# Minibinder design against a Mycobacterium antibiotic biosynthesis monooxygenase

Target sequence: MPVTVILELKFKPEAVAAGREVMGRALQDTRAFDGNLQTDVLVNEDDEAHWLIYELWDTVEADEAYRRFRAGEGRLTELPALLAAPPVKIRYLSSDI

Starting binder: SAALELLEEFLEEMKEELKENPSEELYEKRKKEFNRIADEIVEIEEEEEEAGLEEYFDEDFEMAIMQAYWAFMNFAKEVLKAREAEKAAQ

Folding the sequences together gives this model.
């Protein structure tokens, strides 16, 4: 059963360009990861430093394997320094509505 | 969990040290140590998974590590910036 993950990133205003570079590289791995069905970068039209990363995963197991990668080998050590607030991540189940 | 307590304790110790001695060298040293602690936490999580102990809530070490790292880096920047501003005002 597919799951959706929303990652909210709030960049420091002066770090947006660096954020685009870091996340552009990181999301190549995300989109290539087994079980990733879709990954989109959504930018708040009123605040270019405020992003949502929309991720659709084929299964919970695929999402969890990806998270293990990001906790270890794929850790994004450059990202925290660019953020004005701590990142927020929430996983959602799909509804049949 | 023991791993998350280790992370929190390390974070608090680093913050206290930087308040006492706001230096770029100490910050860089502790940043490297943070990465080593993060690796230990991942290893603990992998061991728990292999033993079949993990369930519904304690799986998100990725986010815990990233949020702690953010907290440390943001704190360090503010402390070092404040120190620099004090020197410039004197």
């Amino acid at each position: 059963m597919p799951v959706t993950v929303i990652l909210e990133l709030k960049f420091k205003p002066e770090a947006v360009a660096a954020g685009r570079e870091v996340m552009g590289r990181a999301l190549q791995d995300t989109r290539a990861f087994d079980g990733n069905l879709q990954t989109d970068v959504l930018v708040n039209e009123d605040d270019e430093a405020h992003w949502l990363i929309y991720e659709l995963w084929d299964t919970v197991e695929a999402d969890e394997a990806y998270r293990r990668f990001r906790a270890g080998e794929g850790r994004l050590t450059e990202l925290p320094a660019l953020l004005a607030a701590p990142p927020v991540k929430i996983r959602y189940l799909s509804s049949d509505i | 969990s023991a791993a998350l307590e280790l992370l929190e304790e390390f974070l608090e110790e680093m913050k206290e040290e930087l308040k006492e001695n706001p230096s770029e060298e100490l910050y860089e040293k502790r940043k490297k140590e943070f990465n080593r602690i993060a690796d230990e936490i991942v290893e603990i999580e992998e061991e728990e998974e292999e033993a079949g102990l993990e369930e519904y809530f304690d799986e998100d070490f990725e986010m815990a590590i990233m949020q702690a790292y953010w907290a440390f880096m943001n704190f360090a920047k503010e402390v070092l910036k404040a120190r620099e501003a004090e020197k410039a005002a004197q």

The structures and binding outcomes here are all a computer model's predictions, not measurements.

## 1. A38E and K77L

With A38E in the binder's second helix and K77L in its third, the modelled interaction gets much weaker, and the starting design stays. A38 only grazed the target's R75, whereas E38 forms a salt bridge with it, and L77 removes a positive charge near the target's K12. Both look favorable locally, but the binder loses salt bridges elsewhere, from D60 to the target's K89 and from E62 to its R67. Those losses may contribute, though neither change can be singled out.

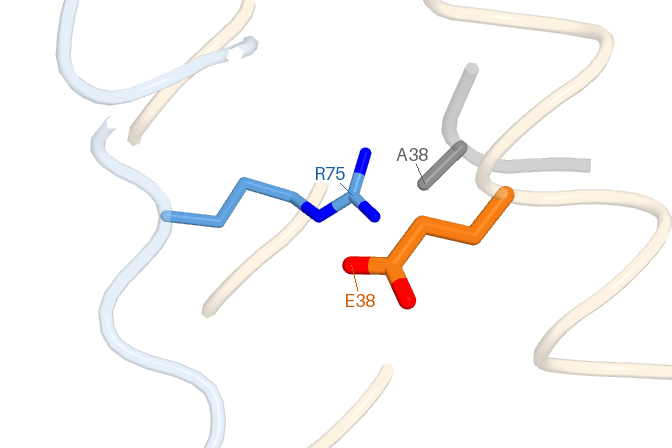
A38E beside the target's R75, with the old side chain in gray, the new one in orange and target residues in blue. In every panel, a dashed line is a polar contact in that particular model; a bond that most other predictions lack is treated as absent in the text.

## 2. A38S and M66Q

Pairing A38S with M66Q is predicted to be harmless, but brings no gain and is not kept. S38, like alanine, just brushes the target's R75. In helix 3, M66 lay against the target's L79 and P87; Q66 instead meets P80 and hydrogen-bonds to the backbone of L76. The new bond may compensate for lost hydrophobic contact.

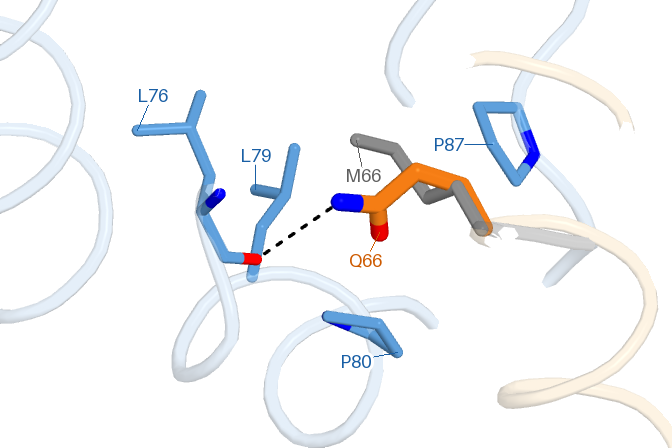
M66Q with the target's L76, L79, P80 and P87.

## 3. E49K

Reversing a charge in helix 2 with E49K leaves the modelled interaction about the same, so the starting design stands. E49 formed a salt bridge with the target's R68, and K49 still rests against that arginine despite their like charges. This salt bridge apparently contributes little.

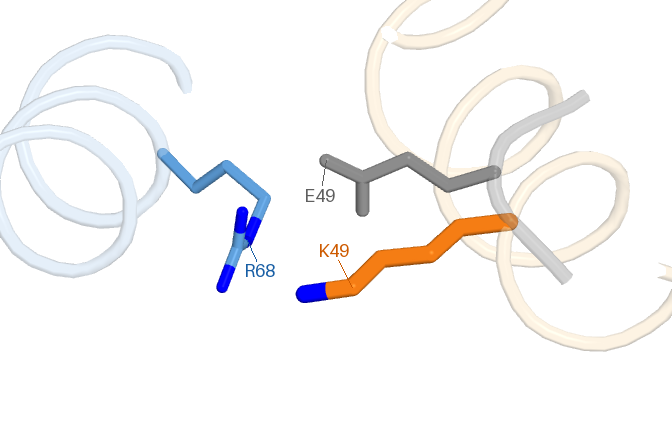
E49K beside the target's R68.

## 4. A38G and E62Q

The combination of A38G and E62Q is predicted to be very harmful and is dropped. The binder can no longer be placed reliably, so its new contacts are unknown. In helix 3, E62 made salt bridges with the target's R67 and K89 and lay against R70 and A71. Glutamine has a similar shape but no charge to offer this basic patch, while glycine may loosen helix 2. Either could be responsible.

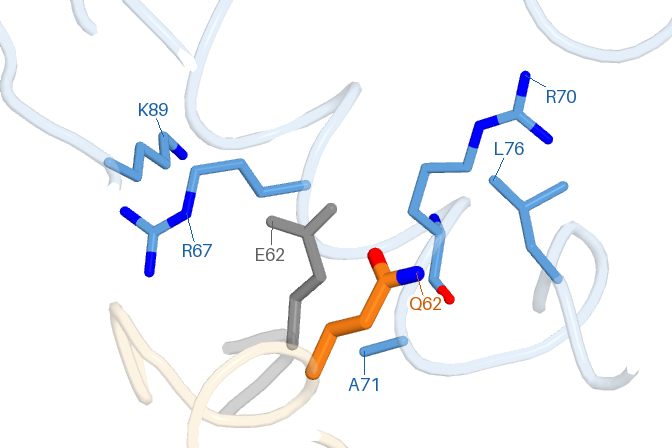
E62Q with the target's R67, R70, A71, L76 and K89.

## 5. E62L and I65D

When helix 3 takes E62L and I65D, the modelled interaction gets far weaker, and both are discarded. Again the binder's placement is uncertain. Leucine cannot form E62's salt bridges, and aspartate puts a charge where I65 lightly touched the target's A71 and R75. Losing the acid at 62 is a theme shared with step 4, although neither step isolates it.

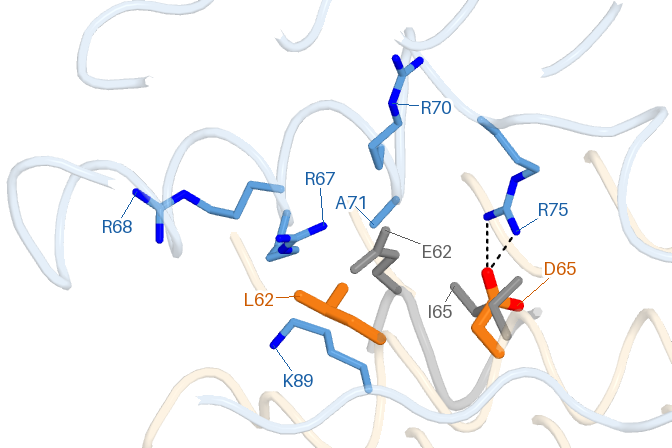
E62L and I65D with the target's R67, R68, R70, A71, R75 and K89.

## 6. E45N

E45N, in helix 2, makes no real difference to predicted binding and is not adopted. E45 only skimmed the target's R68, and N45 has no stable partner. Small shifts nearby bring the binder's A38 against R75 and ease V42 away from G72 and E49 off R68. Position 45 seems peripheral.

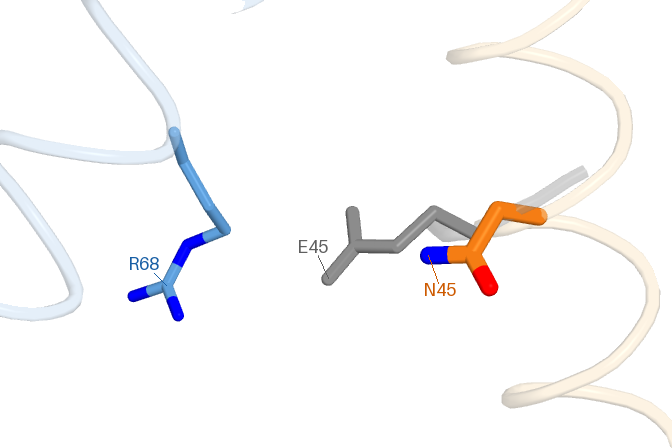
E45N near the target's R68.

## 7. E45L

E45L is likewise predicted to be harmless, leaving the starting design in place. L45 makes no lasting contact with the target, while the binder's N35 gains a hydrogen bond to R75. With acidic, neutral polar and hydrophobic residues faring alike, the target appears indifferent to position 45.

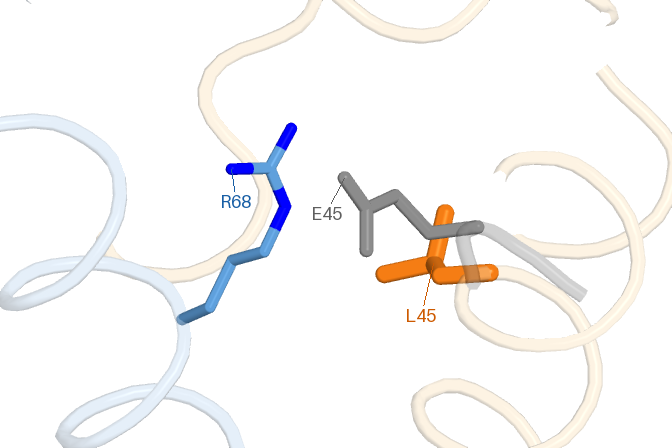
E45L near the target's R68.

## 8. E62D and W70M

With E62D and W70M in helix 3, the modelled interaction holds level, and the pair is not carried forward. D62 keeps the salt bridge to the target's K89 and touches R67, R70 and A71, though it no longer forms a salt bridge with R67. W70 spread across the target's P80 and L83 through P86, hydrogen-bonding to the L83 backbone. M70 covers much of that nonpolar loop but gives up A84 and the hydrogen bond. The binder's Q67 also leaves P87, while N35 and E59 gain backbone hydrogen bonds to R75 and K89. Gains and losses may be cancelling.

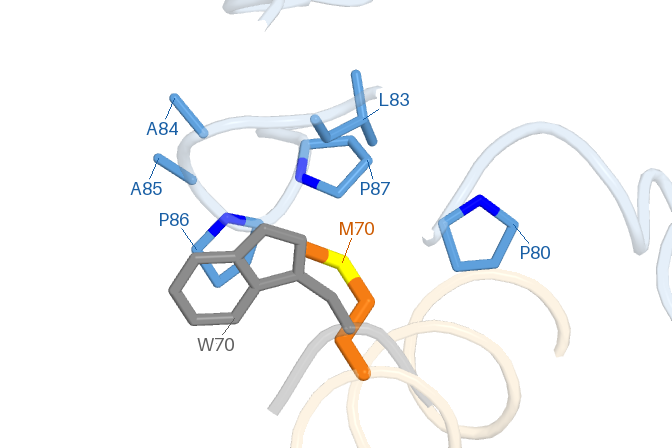
W70M with the target's P80, L83, A84, A85, P86 and P87.

## 9. M63Q

Predicted binding is essentially unchanged by M63Q in helix 3, so methionine stays. M63 sat against the target's P87 and K89. Q63 loses P87 but stays on K89 and hydrogen-bonds to its backbone, while the binder's W70 picks up contact with P87. The backbone of this target strand seems to give a polar side chain a usable partner.

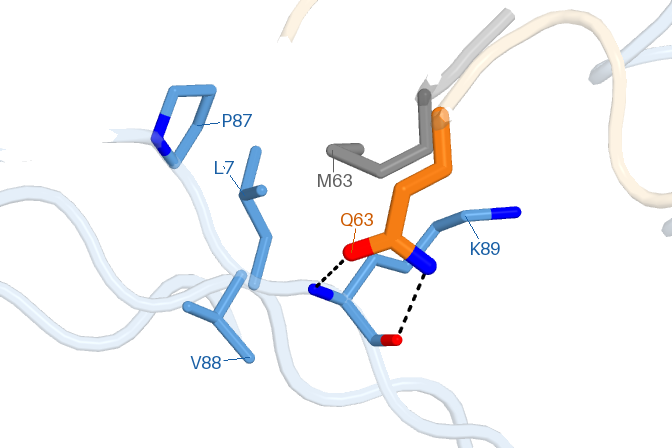
M63Q with the target's L7, P87, V88 and K89.

## 10. M66L and N74Q

Together, M66L and N74Q make the modelled interaction stronger, and this becomes the best design so far. L66 trades methionine's contacts with the target's L79 and P87 for one with P80. Position 74, further along helix 3, has no consistent target contact as either residue. Leucine may fit the nonpolar loop better; Q66 also reached P80, without a gain, so that contact alone is an incomplete explanation. Glutamine at 74 could also help, since it favors helices more than asparagine does. The credit cannot be divided.

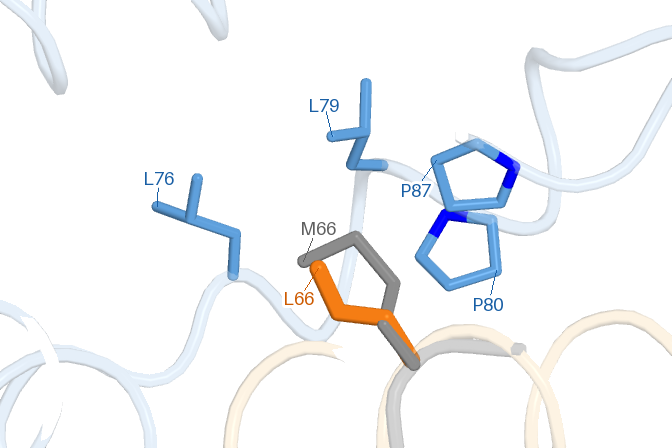
M66L with the target's L76, L79, P80 and P87.

## 11. E49K and E62Y

Adding E49K and E62Y is predicted to be severely harmful, and neither is retained. K49 again replaces a salt bridge to the target's R68 with like charges in proximity. Y62 leans on R67 and A71, but the salt bridges to R67 and K89 are gone. Since E49K alone was tolerated in the starting design, the bulky, uncharged tyrosine is the likelier cause.

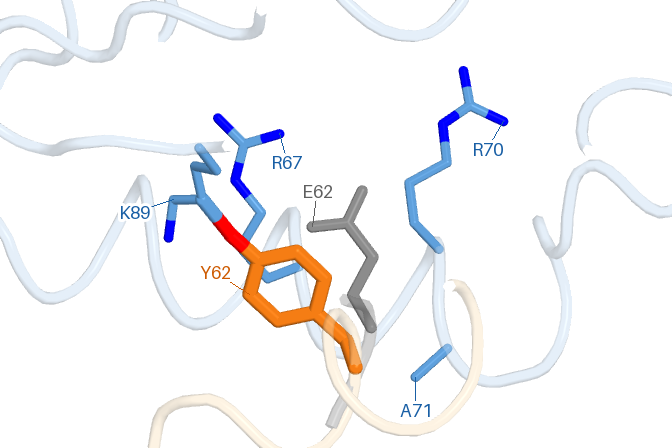
E62Y with the target's R67, R70, A71 and K89.

## 12. E62D

On its own, E62D is predicted to be helpful and joins L66 and Q74 in the best design so far. D62 keeps the salt bridges to the target's R67 and K89 and now nestles against R67 as well as R70 and A71. In the loop before helix 3, the binder's F57 gains contact with R68, and E59 a backbone hydrogen bond to K89. The shorter acid may let this region sit closer while preserving the charge pairing. Its level result in step 8 could reflect W70M or the different background.

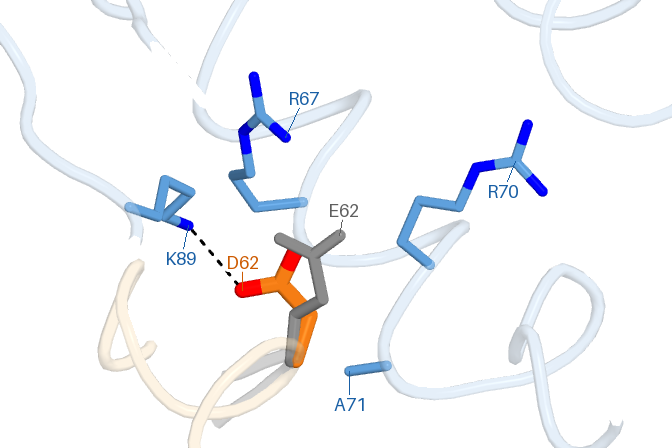
E62D with the target's R67, R70, A71 and K89.

## 13. K77E

The modelled interaction is neither stronger nor weaker with K77E, which is left out. In the best design so far, K77 in helix 3 has no persistent target contact, and E77 only grazes the target's K12, apparently too lightly to matter. The binder's E59 switches its backbone hydrogen bond from K89 to R67, and D62 loses its salt bridge to R67, suggesting that this bridge alone is dispensable.

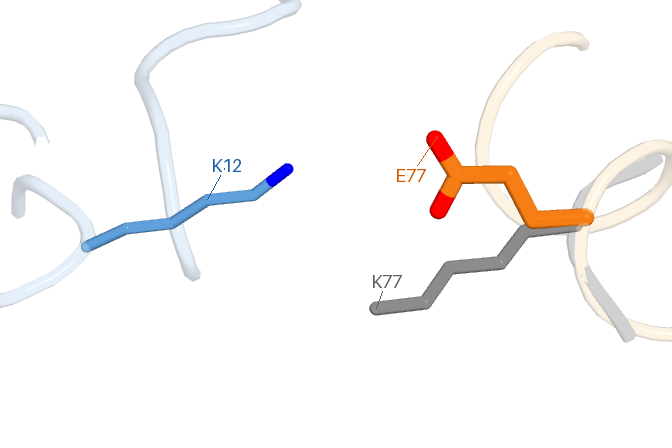
K77E near the target's K12.

## 14. V42D and W70M

V42D combined with W70M makes the modelled interaction much weaker, so the design from step 12 stands. No dependable binding arrangement emerges. V42, in helix 2, rested on the target's A71, where aspartate would press a charge against a nonpolar surface. Methionine also gives up W70's broad ring and its hydrogen bond to the target's L83. Because W70M was tolerated in step 8, suspicion falls more on V42D, though the backgrounds differ.

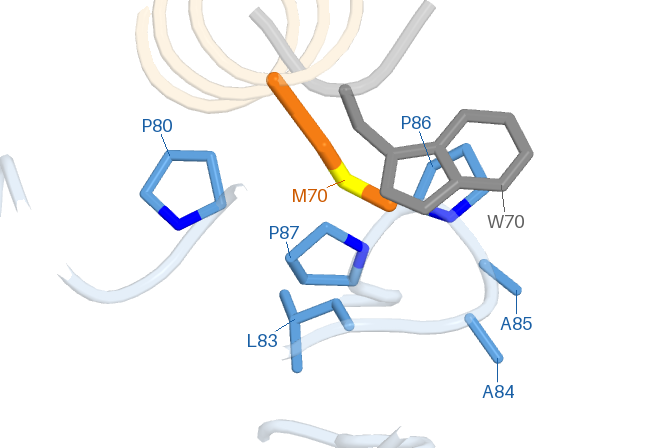
W70M with the target's P80, L83, A84, A85, P86 and P87.

## 15. N35L and E59K

N35L and E59K strengthen the modelled interaction, and both enter the best design so far. In helix 2, L35 loses asparagine's side-chain hydrogen bond to the target's R75, keeps the backbone one and gains contact with T77. In the binder's loop, K59 keeps the backbone hydrogen bond to K89 and still lies against R91. It removes a like-charge pairing with the target's E64 but turns a salt bridge with R91 into another such pairing. The T77 contact or relief near E64 may explain the gain, but the changes are not tested separately.

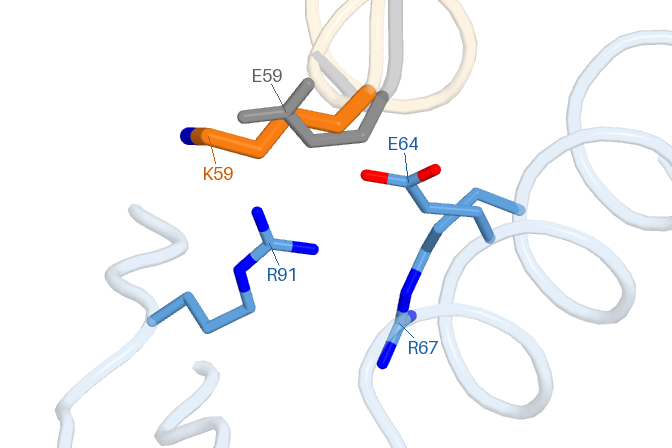
E59K with the target's E64, R67 and R91.

## 16. M73E

M73E, in helix 3, is predicted to be strongly harmful and is rejected. M73 covered the target's P80 and A81, whereas E73 loses P80 and scarcely reaches A81. These residues offer a carboxylate no charged partner, so the change probably sacrifices hydrophobic contact for nothing in return.

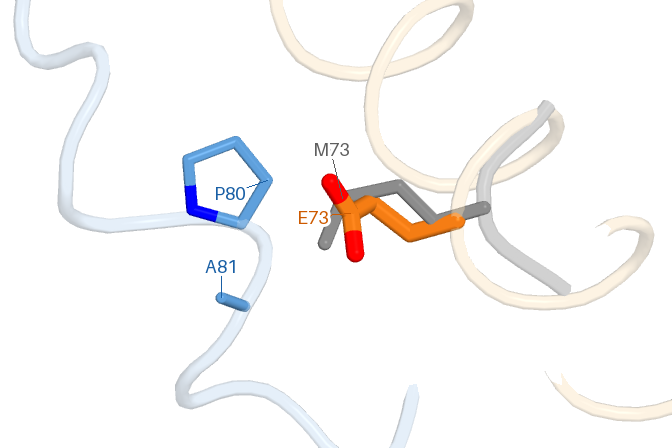
M73E with the target's P80 and A81.

## The resulting design

The best design overall comes from step 15 and carries N35L, E59K, E62D, M66L and N74Q. Its predicted binding is far stronger than the starting design's, and its interface is modelled with confidence.

Final binder: SAALELLEEFLEEMKEELKENPSEELYEKRKKEFLRIADEIVEIEEEEEEAGLEEYFDKDFDMAILQAYWAFMQFAKEVLKAREAEKAAQ

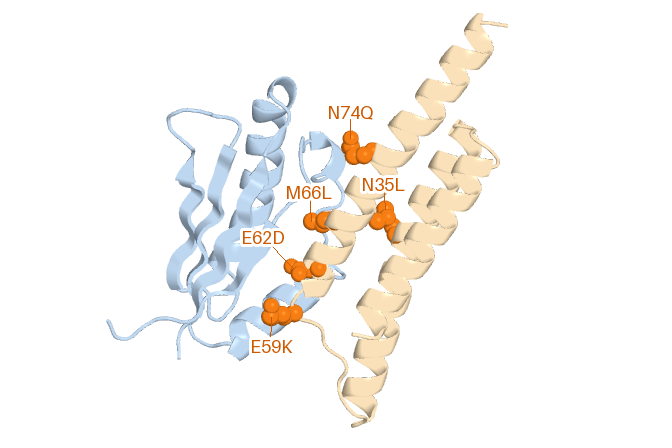
The whole final complex, with the target in pale blue, the binder in pale orange and side chains that differ from the start as orange spheres.

## What this target wants from a binder

The predictions favor an acid at binder position 62, preferably aspartate, facing the target's R67 and K89. Every design without one fares much worse, although each also carries a second change.

They also favor nonpolar coverage of the target's stretch from L76 to P87, supplied by the binder's L66, Y69, W70 and M73. The clearest single-change evidence is at 73, where methionine is strongly preferred to glutamate. Binder positions 63 and 66 can accept a glutamine that bonds to target backbone, without predicted gain.

On helix 2, the favored design sets V42 against the target's A71 and G72, pairs D39 with R75 and places L35 on T77. D39, like Y69, is never varied, and L35 is supported only together with K59. Positions 45, 49 and 77 tolerate the single changes tried.

The predictions argue against removing the charge at 62, placing an acid at 73 or, less certainly, at 42, and assuming that an extra salt bridge such as E38's will improve the whole interface.